Mutating a nanobody against ribosomal protein bS6

The target was small ribosomal subunit protein bS6, from the Bacteroidota/Chlorobiota group: MAQKYQYELTYVISGVVKQNQVDDIVRKVNHLIESNDGDVLEVDEWGNQRLAYEIDRKRSGYYVNMYFQAPGELVPRLERELDINDDVLRYLTLRMDAKMRRHYEQRKKRRAQEAAEEEAADESDEE

The starting binder was a 124-residue nanobody: QVQLQESGGGLVQAGGSLRLSCAASGRTEDLKAMGWFRQAPGKEREFVATVNLLIDITVYADFVKGRFTLSRDNAKNMVYLQMNSLKPEDTAVYYCGANPLLLLGSPSAADGYWGQGTQVTVSS

Predicted complex (target, then binder):
Amino acid sequence: MAQKYQYELTYVISGVVKQNQVDDIVRKVNHLIESNDGDVLEVDEWGNQRLAYEIDRKRSGYYVNMYFQAPGELVPRLERELDINDDVLRYLTLRMDAKMRRHYEQRKKRRAQEAAEEEAADESDEE
Amino acid sequence: QVQLQESGGGLVQAGGSLRLSCAASGRTEDLKAMGWFRQAPGKEREFVATVNLLIDITVYADFVKGRFTLSRDNAKNMVYLQMNSLKPEDTAVYYCGANPLLLLGSPSAADGYWGQGTQVTVSS
């Protein structure tokens, strides 16, 4: 069985593409991971942000941060797909070490607790 | 394990400048992102600027429009926000943030580490 590792990926899509094109890119990335023995854990779309400098004559980008688990050999394939996509301006893939994984798990717990508290508060207001 | 201390806030007239500083201490070698958010009275905390410490990509909110510059001094674990051409709308508490993950948190979530904030007041 191939050993899987956990990764954090941030990629920046050109801010000039339409939202449906952004959605297509995100789906293609997720599909590539899952169709190659990986699992998408979380996708966090930050949306359009202004860049400090021009990247390919663009001054804005749509930021996507995500977490996934996959065999190591997936990463070069994923990065090649990002490299050849003219609408992807930048990306960074990190293999998560034990400290990063602990921070990620703690963040997940905190977000789940906040969501549960918010849901409980909404139910109280309706009564 | 990471402590952040902001400084450099104060009262300034419109058109003026301020330089905010953020000193990071503790286990700073694990940090991947740092930056600034701000919160005006009665408003939501909003993004101002962030830098990815690994690939040195800096992004700014649209309202900055070139008036603010984020910089850093890695030897001192310092991040700065040079704020020029200040407007009354920039009046807010400015918070320094840091994250051991690549994303510098959401304004509404308790992601990462945050300082106590420094007040910036811009008079007309």

The site spanned the target's strands and a neighboring helical stretch. The binder's CDR2 region made backbone hydrogen bonds with target Arg50 and Ala52. In CDR3, Leu101, Leu102 and Leu103 covered a patch including target Glu8, Trp46, Tyr67 and Leu92, while CDR1 reached target Lys99 and Met100. Numbering is sequential along each chain and follows no antibody scheme.

All structures and binding effects here were computed, not measured. Each variant added binder mutations to the parent sequence, meaning the best design up to that point.

The predicted outcome for p.Leu102Phe, compared with the parent sequence, was a loss. Phenylalanine kept leucine's contacts with target Glu8, Leu92 and Leu94 and added Thr10, but binder Thr58 lost its backbone hydrogen bond with target Ala52. The larger ring may have shifted the binder at CDR2's expense.

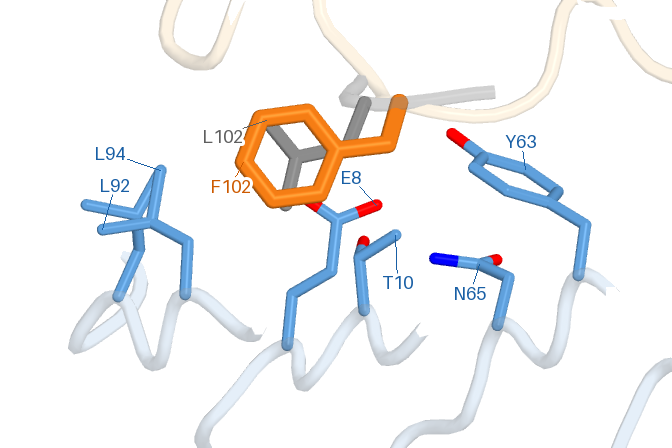
The p.Leu102Phe mutation near target Glu8, Thr10, Leu92 and Leu94, with the old side chain gray, the new one orange and target residues blue. The close-ups each come from a single predicted structure, whose polar contacts are dashed; the description keeps to bonds found in a majority of the models.

Following p.Lys32Arg, p.Pro100Ala and p.Leu101Ile, the nanobody was expected to bind far less tightly. The original residues had touched target Glu8, Tyr67, Leu94, Met100 and His103. The variant could not be placed reliably, and no single mutation could be blamed.

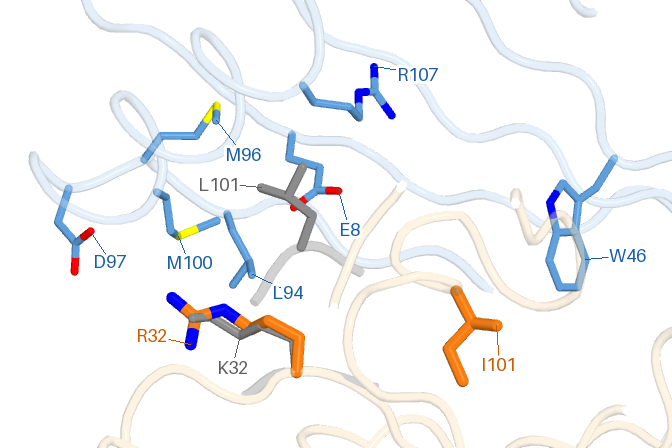
The p.Leu101Ile and p.Lys32Arg mutations, overlaid on the parent's pose, near target Glu8, Leu94 and Met100.

As I read the prediction, p.Val59Trp, p.Leu103Tyr and p.Ala110Thr together made little difference. Binder Trp59 reached target Trp46, Tyr103 hydrogen-bonded to that same residue, and Thr110 added a hydrogen bond to target Arg110. The extra contacts brought no clear benefit, so the parent sequence stayed.

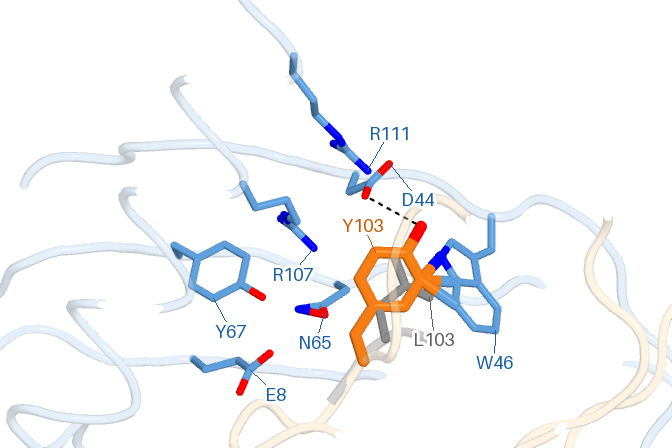
The p.Leu103Tyr mutation beside target Asp44, Trp46 and Asn65.

The sequence containing p.Leu102Val and p.Leu103Ile was predicted to bind more loosely. Binder Ile103 still lay against target Trp46 and Asn65, but Val102 lost target Leu92 and Leu94. Valine was probably too short to cover that hydrophobic pair, though its effect was not isolated.

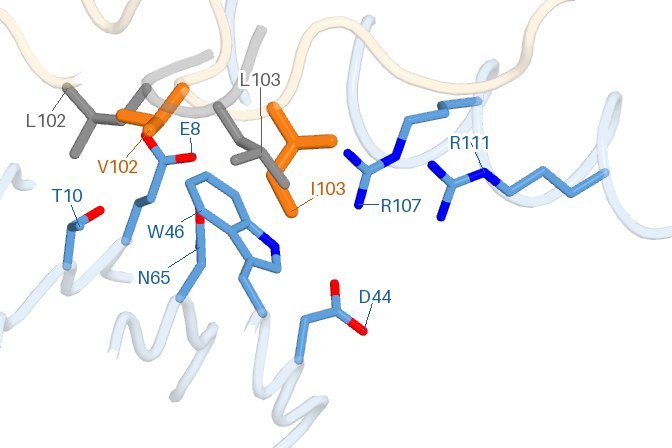
The p.Leu102Val and p.Leu103Ile mutations with target Glu8, Trp46 and Asn65.

Predicted affinity with p.Leu101Val was severely compromised. Leucine had rested against target Glu8, Tyr67 and Met100, whereas valine gave no dependable binding arrangement. This single mutation suggested that leucine's length and shape helped bridge the target's strands and helix.

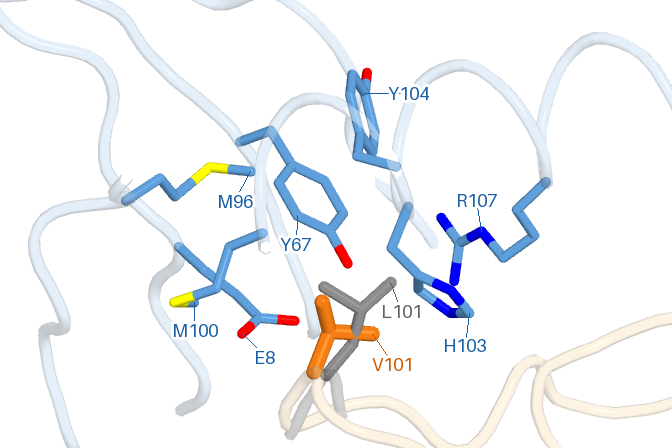
The p.Leu101Val mutation among target Glu8, Tyr67 and Met100.

Under p.Ala110His, the modelled interface became stronger, and this variant became the parent sequence. Histidine stayed against target Arg110 but gave up alanine's backbone hydrogen bond, while binder Leu101 gained contact with target Tyr104. CDR3 may have settled more snugly, since the local contacts alone did not explain the gain.

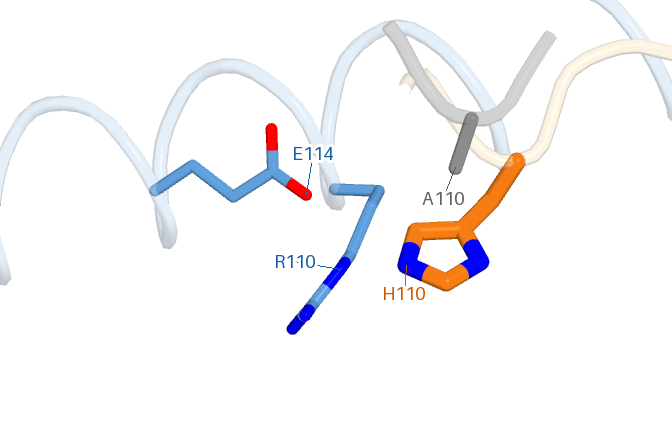
The p.Ala110His mutation beside target Arg110 and Glu114.

For p.Lys32Gly, p.Pro100Val and p.Leu101Tyr, the computed outcome against the parent sequence was a large loss. Binder Leu101 had touched target Glu8, Met100, His103 and Tyr104, but the variant yielded no trustworthy complex. Tyrosine may have been too bulky, although removing the lysine or proline could also have mattered.

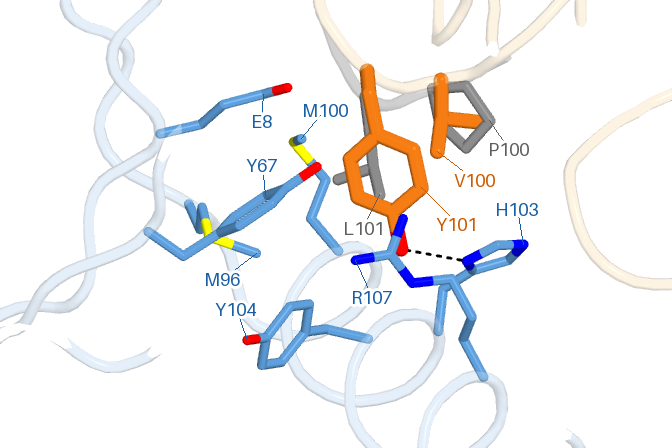
The p.Leu101Tyr and p.Pro100Val mutations near target Met100, His103 and Tyr104.

Following p.Ile55Leu, p.Gly105Asn and p.Ser108Asn, the nanobody was predicted to bind more tightly, and all three were carried forward. Binder Leu55 kept target Leu92 and added Tyr91. Where glycine had made no lasting contact, binder Asn105 hydrogen-bonded to target Asp44 and leaned on Trp46. Binder Asn108, like the serine, only grazed target Glu114. The contacts pointed to the first two mutations without separating their contributions.

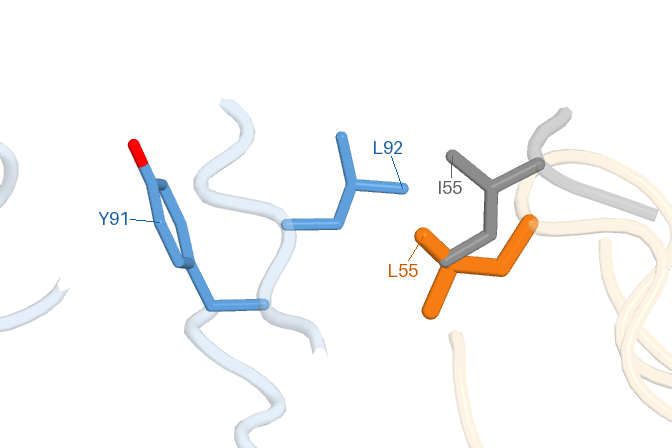
The p.Ile55Leu mutation beside target Tyr91 and Leu92.

I read p.Asn99Asp, p.Leu101Tyr and p.Leu103Val as a large predicted loss. Binder Tyr101 lost target Glu8, Tyr67 and Tyr104, and Val103 lost target Tyr63 and Asn65. Binder residue 99 still only brushed target His103. Thinner packing at the two leucine positions was the likely cause.

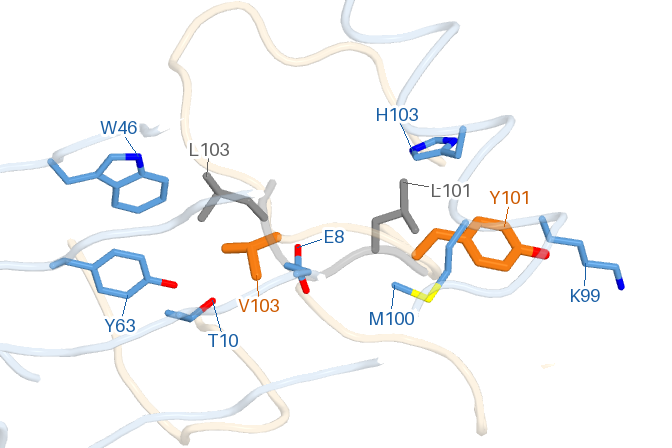
The p.Leu101Tyr and p.Leu103Val mutations near target Trp46, Met100 and His103, with the parent overlaid on the variant's pose.

The sequence containing p.Leu103Glu bound more loosely in the prediction. Leucine had contacted target Trp46, Tyr63 and Asn65. Glutamate formed hydrogen bonds with target Asn65 and Tyr67 and salt bridges with Arg107 and Arg111, but sat close to the negatively charged Asp44. Repulsion and the cost of stripping water from a charge plausibly outweighed the new bonds.

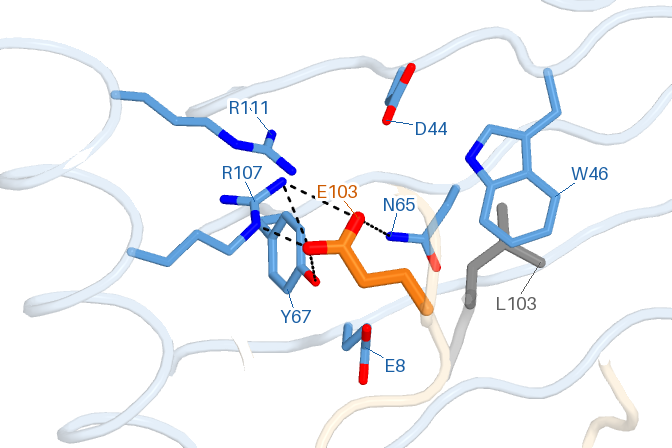
The p.Leu103Glu mutation among target Asp44, Asn65, Tyr67, Arg107 and Arg111.

Computed affinity with p.Thr58Pro, p.Val59Ser and p.Leu102Ile fell sharply, and no credible pose emerged. Binder Val59 had touched target Trp46, Gln49, Arg50, Leu51 and Tyr63, a surface that small, polar serine would probably cover poorly. Either accompanying mutation could also have contributed.

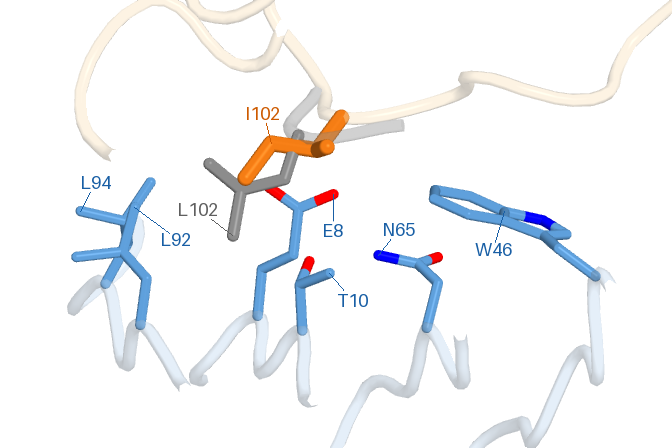
The p.Leu102Ile mutation near target Glu8, Thr10, Leu92 and Leu94.

Under p.Asn99His, p.Leu103Val and p.Tyr113Asn, the predicted interface became much weaker. Binder positions 99 and 113 had little or no target contact before or after. Binder Val103 again fell short of target Tyr63, and binder Phe47 left target Trp46. Valine was a plausible culprit, but indirect effects on loop shape remained possible.

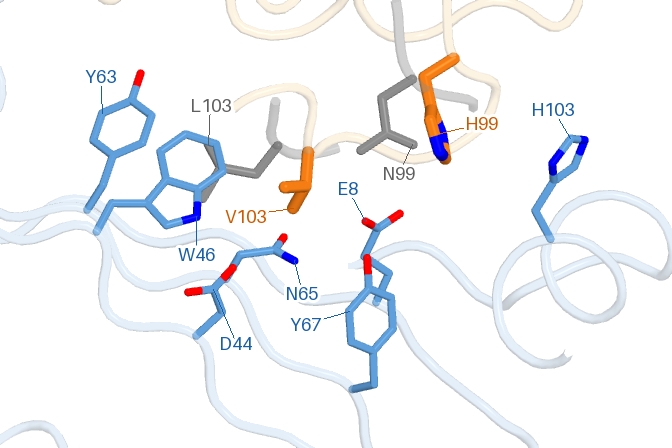
The p.Leu103Val and p.Asn99His mutations with target Trp46, Tyr63 and His103.

The modelled outcome for p.Leu55Thr, p.Asn99Arg and p.His110Tyr, relative to the parent sequence, was a heavy loss. Binder Leu55 had lain against target Tyr91 and Leu92, and His110 against target Arg110. Polar threonine may have suited the hydrophobic patch poorly, but there was no reliable structure to check.

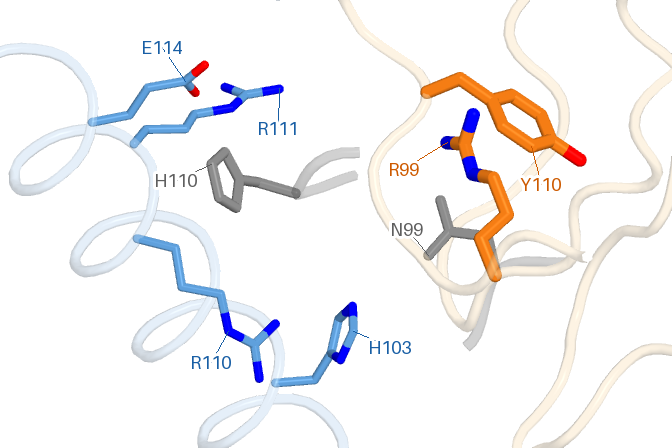
The p.His110Tyr and p.Asn99Arg mutations, overlaid on the parent's pose, near target His103 and Arg110.

Following p.Leu55Val, the nanobody was expected to bind far less tightly. Valine lost target Tyr91 and scarcely reached Leu92, while binder Val59 lost target Arg50 and Leu51. Shortening one side chain apparently loosened its CDR2 neighbor too.

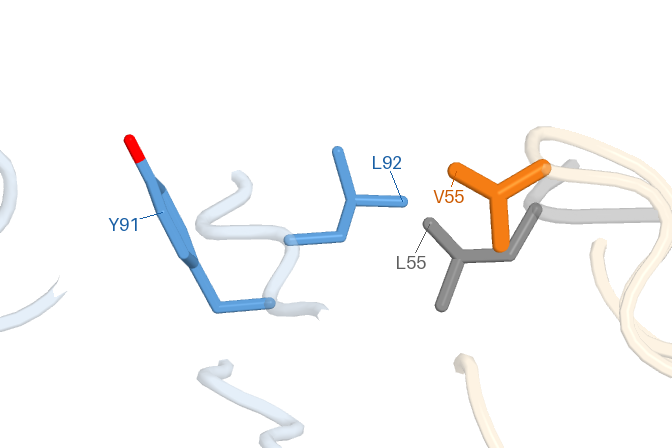
The p.Leu55Val mutation beside target Tyr91 and Leu92.

To my eye, p.Leu102Tyr was a large loss for predicted binding. Leucine had fitted against target Glu8, Thr10, Leu92 and Leu94, whereas tyrosine left the binder's placement uncertain. Phenylalanine had already been unfavorable here, and tyrosine probably added the difficulty of burying a hydroxyl group.

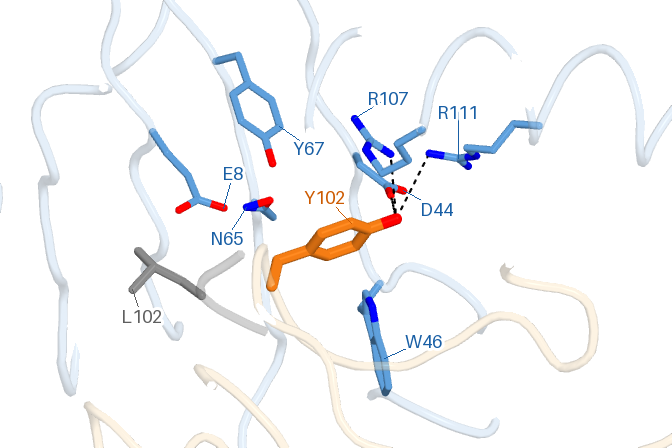
The p.Leu102Tyr mutation with target Glu8, Trp46, Asn65 and Tyr67.

The sequence containing p.Arg27Pro, p.Ile57Leu and p.Leu102Phe was computed to bind much more loosely. Proline removed a positive charge near target Lys99, and phenylalanine retained leucine's partners, but binder residue 57 traded target Ile55 and Arg90 for Tyr63. Disturbed CDR2 packing and the bulky ring may have outweighed any electrostatic relief.

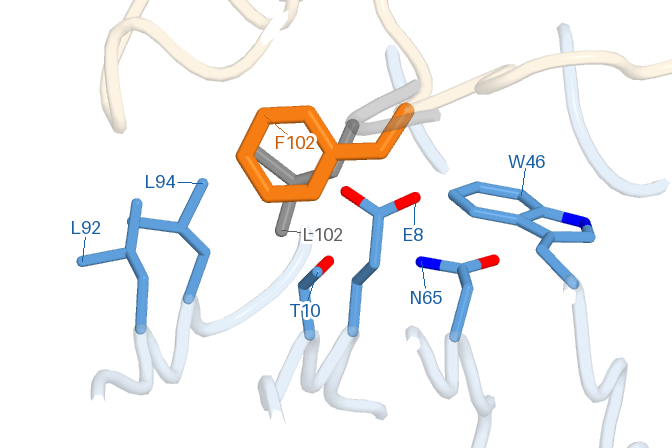
The p.Leu102Phe mutation among target Glu8, Thr10, Leu92 and Leu94.

Predicted affinity with p.Leu55Phe was badly compromised. The ring kept target Tyr91 and Leu92 and added Arg90, yet binder Val59 again lost target Arg50 and Leu51. With both smaller and larger residues faring poorly, binder position 55 seemed to need a close fit.

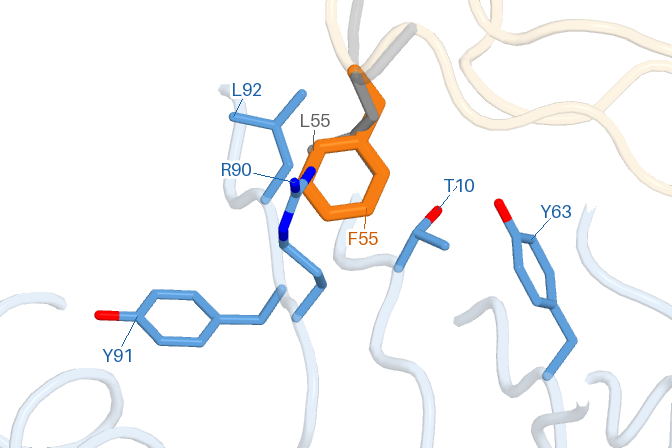
The p.Leu55Phe mutation beside target Arg90, Tyr91 and Leu92.

Under p.Thr58Pro and p.Gly112Ala, the modelled interface became stronger, and both were kept. Proline preserved the backbone hydrogen bond with target Ala52, and alanine lightly touched target His103, where glycine had no steady partner. Binder Ile57 gained target Leu51 and Tyr53. Both mutations restrict backbone motion and may have steadied the loops, though neither was tested alone. Proline's earlier setback therefore probably reflected its companions.

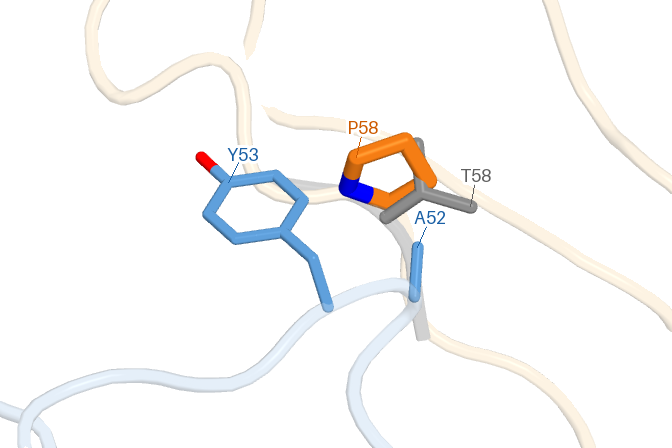
The p.Thr58Pro mutation beside target Ala52 and Tyr53.

That variant was the best overall, with far better predicted binding than the start. It carried p.Ile55Leu, p.Thr58Pro, p.Gly105Asn, p.Ser108Asn, p.Ala110His and p.Gly112Ala.

Its sequence was: QVQLQESGGGLVQAGGSLRLSCAASGRTEDLKAMGWFRQAPGKEREFVATVNLLLDIPVYADFVKGRFTLSRDNAKNMVYLQMNSLKPEDTAVYYCGANPLLLLNSPNAHDAYWGQGTQVTVSS

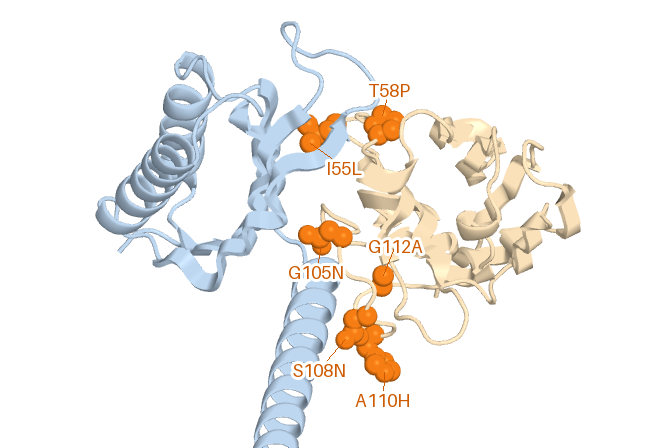
The whole final complex, with the target pale blue, the binder pale orange and side chains that differ from the start as orange spheres.

The predictions favored a binder anchored by leucines at 55, 101, 102 and 103. Leu55 and Leu102 covered the patch around target Leu92, Leu101 bridged the target's strands and helix, and Leu103 sat by target Tyr63 and Asn65. Hydrophobic Ile57 and Val59 supported them, along with backbone hydrogen bonds to target Arg50 and Ala52. Around this core, the predictions favored binder His110 and, within combinations, a hydrogen-bonding Asn105 and the less flexible Pro58 and Ala112.

They disfavored valine at 55 or 101, aromatic rings at 55 or 102, and a negative charge at 103. Combinations containing tyrosine at 101 or valine at 102 or 103 also fared poorly, although one with tyrosine at 103 was tolerated. In these models, a side chain that fitted and preserved its neighbors' packing was worth more than one that simply added contacts.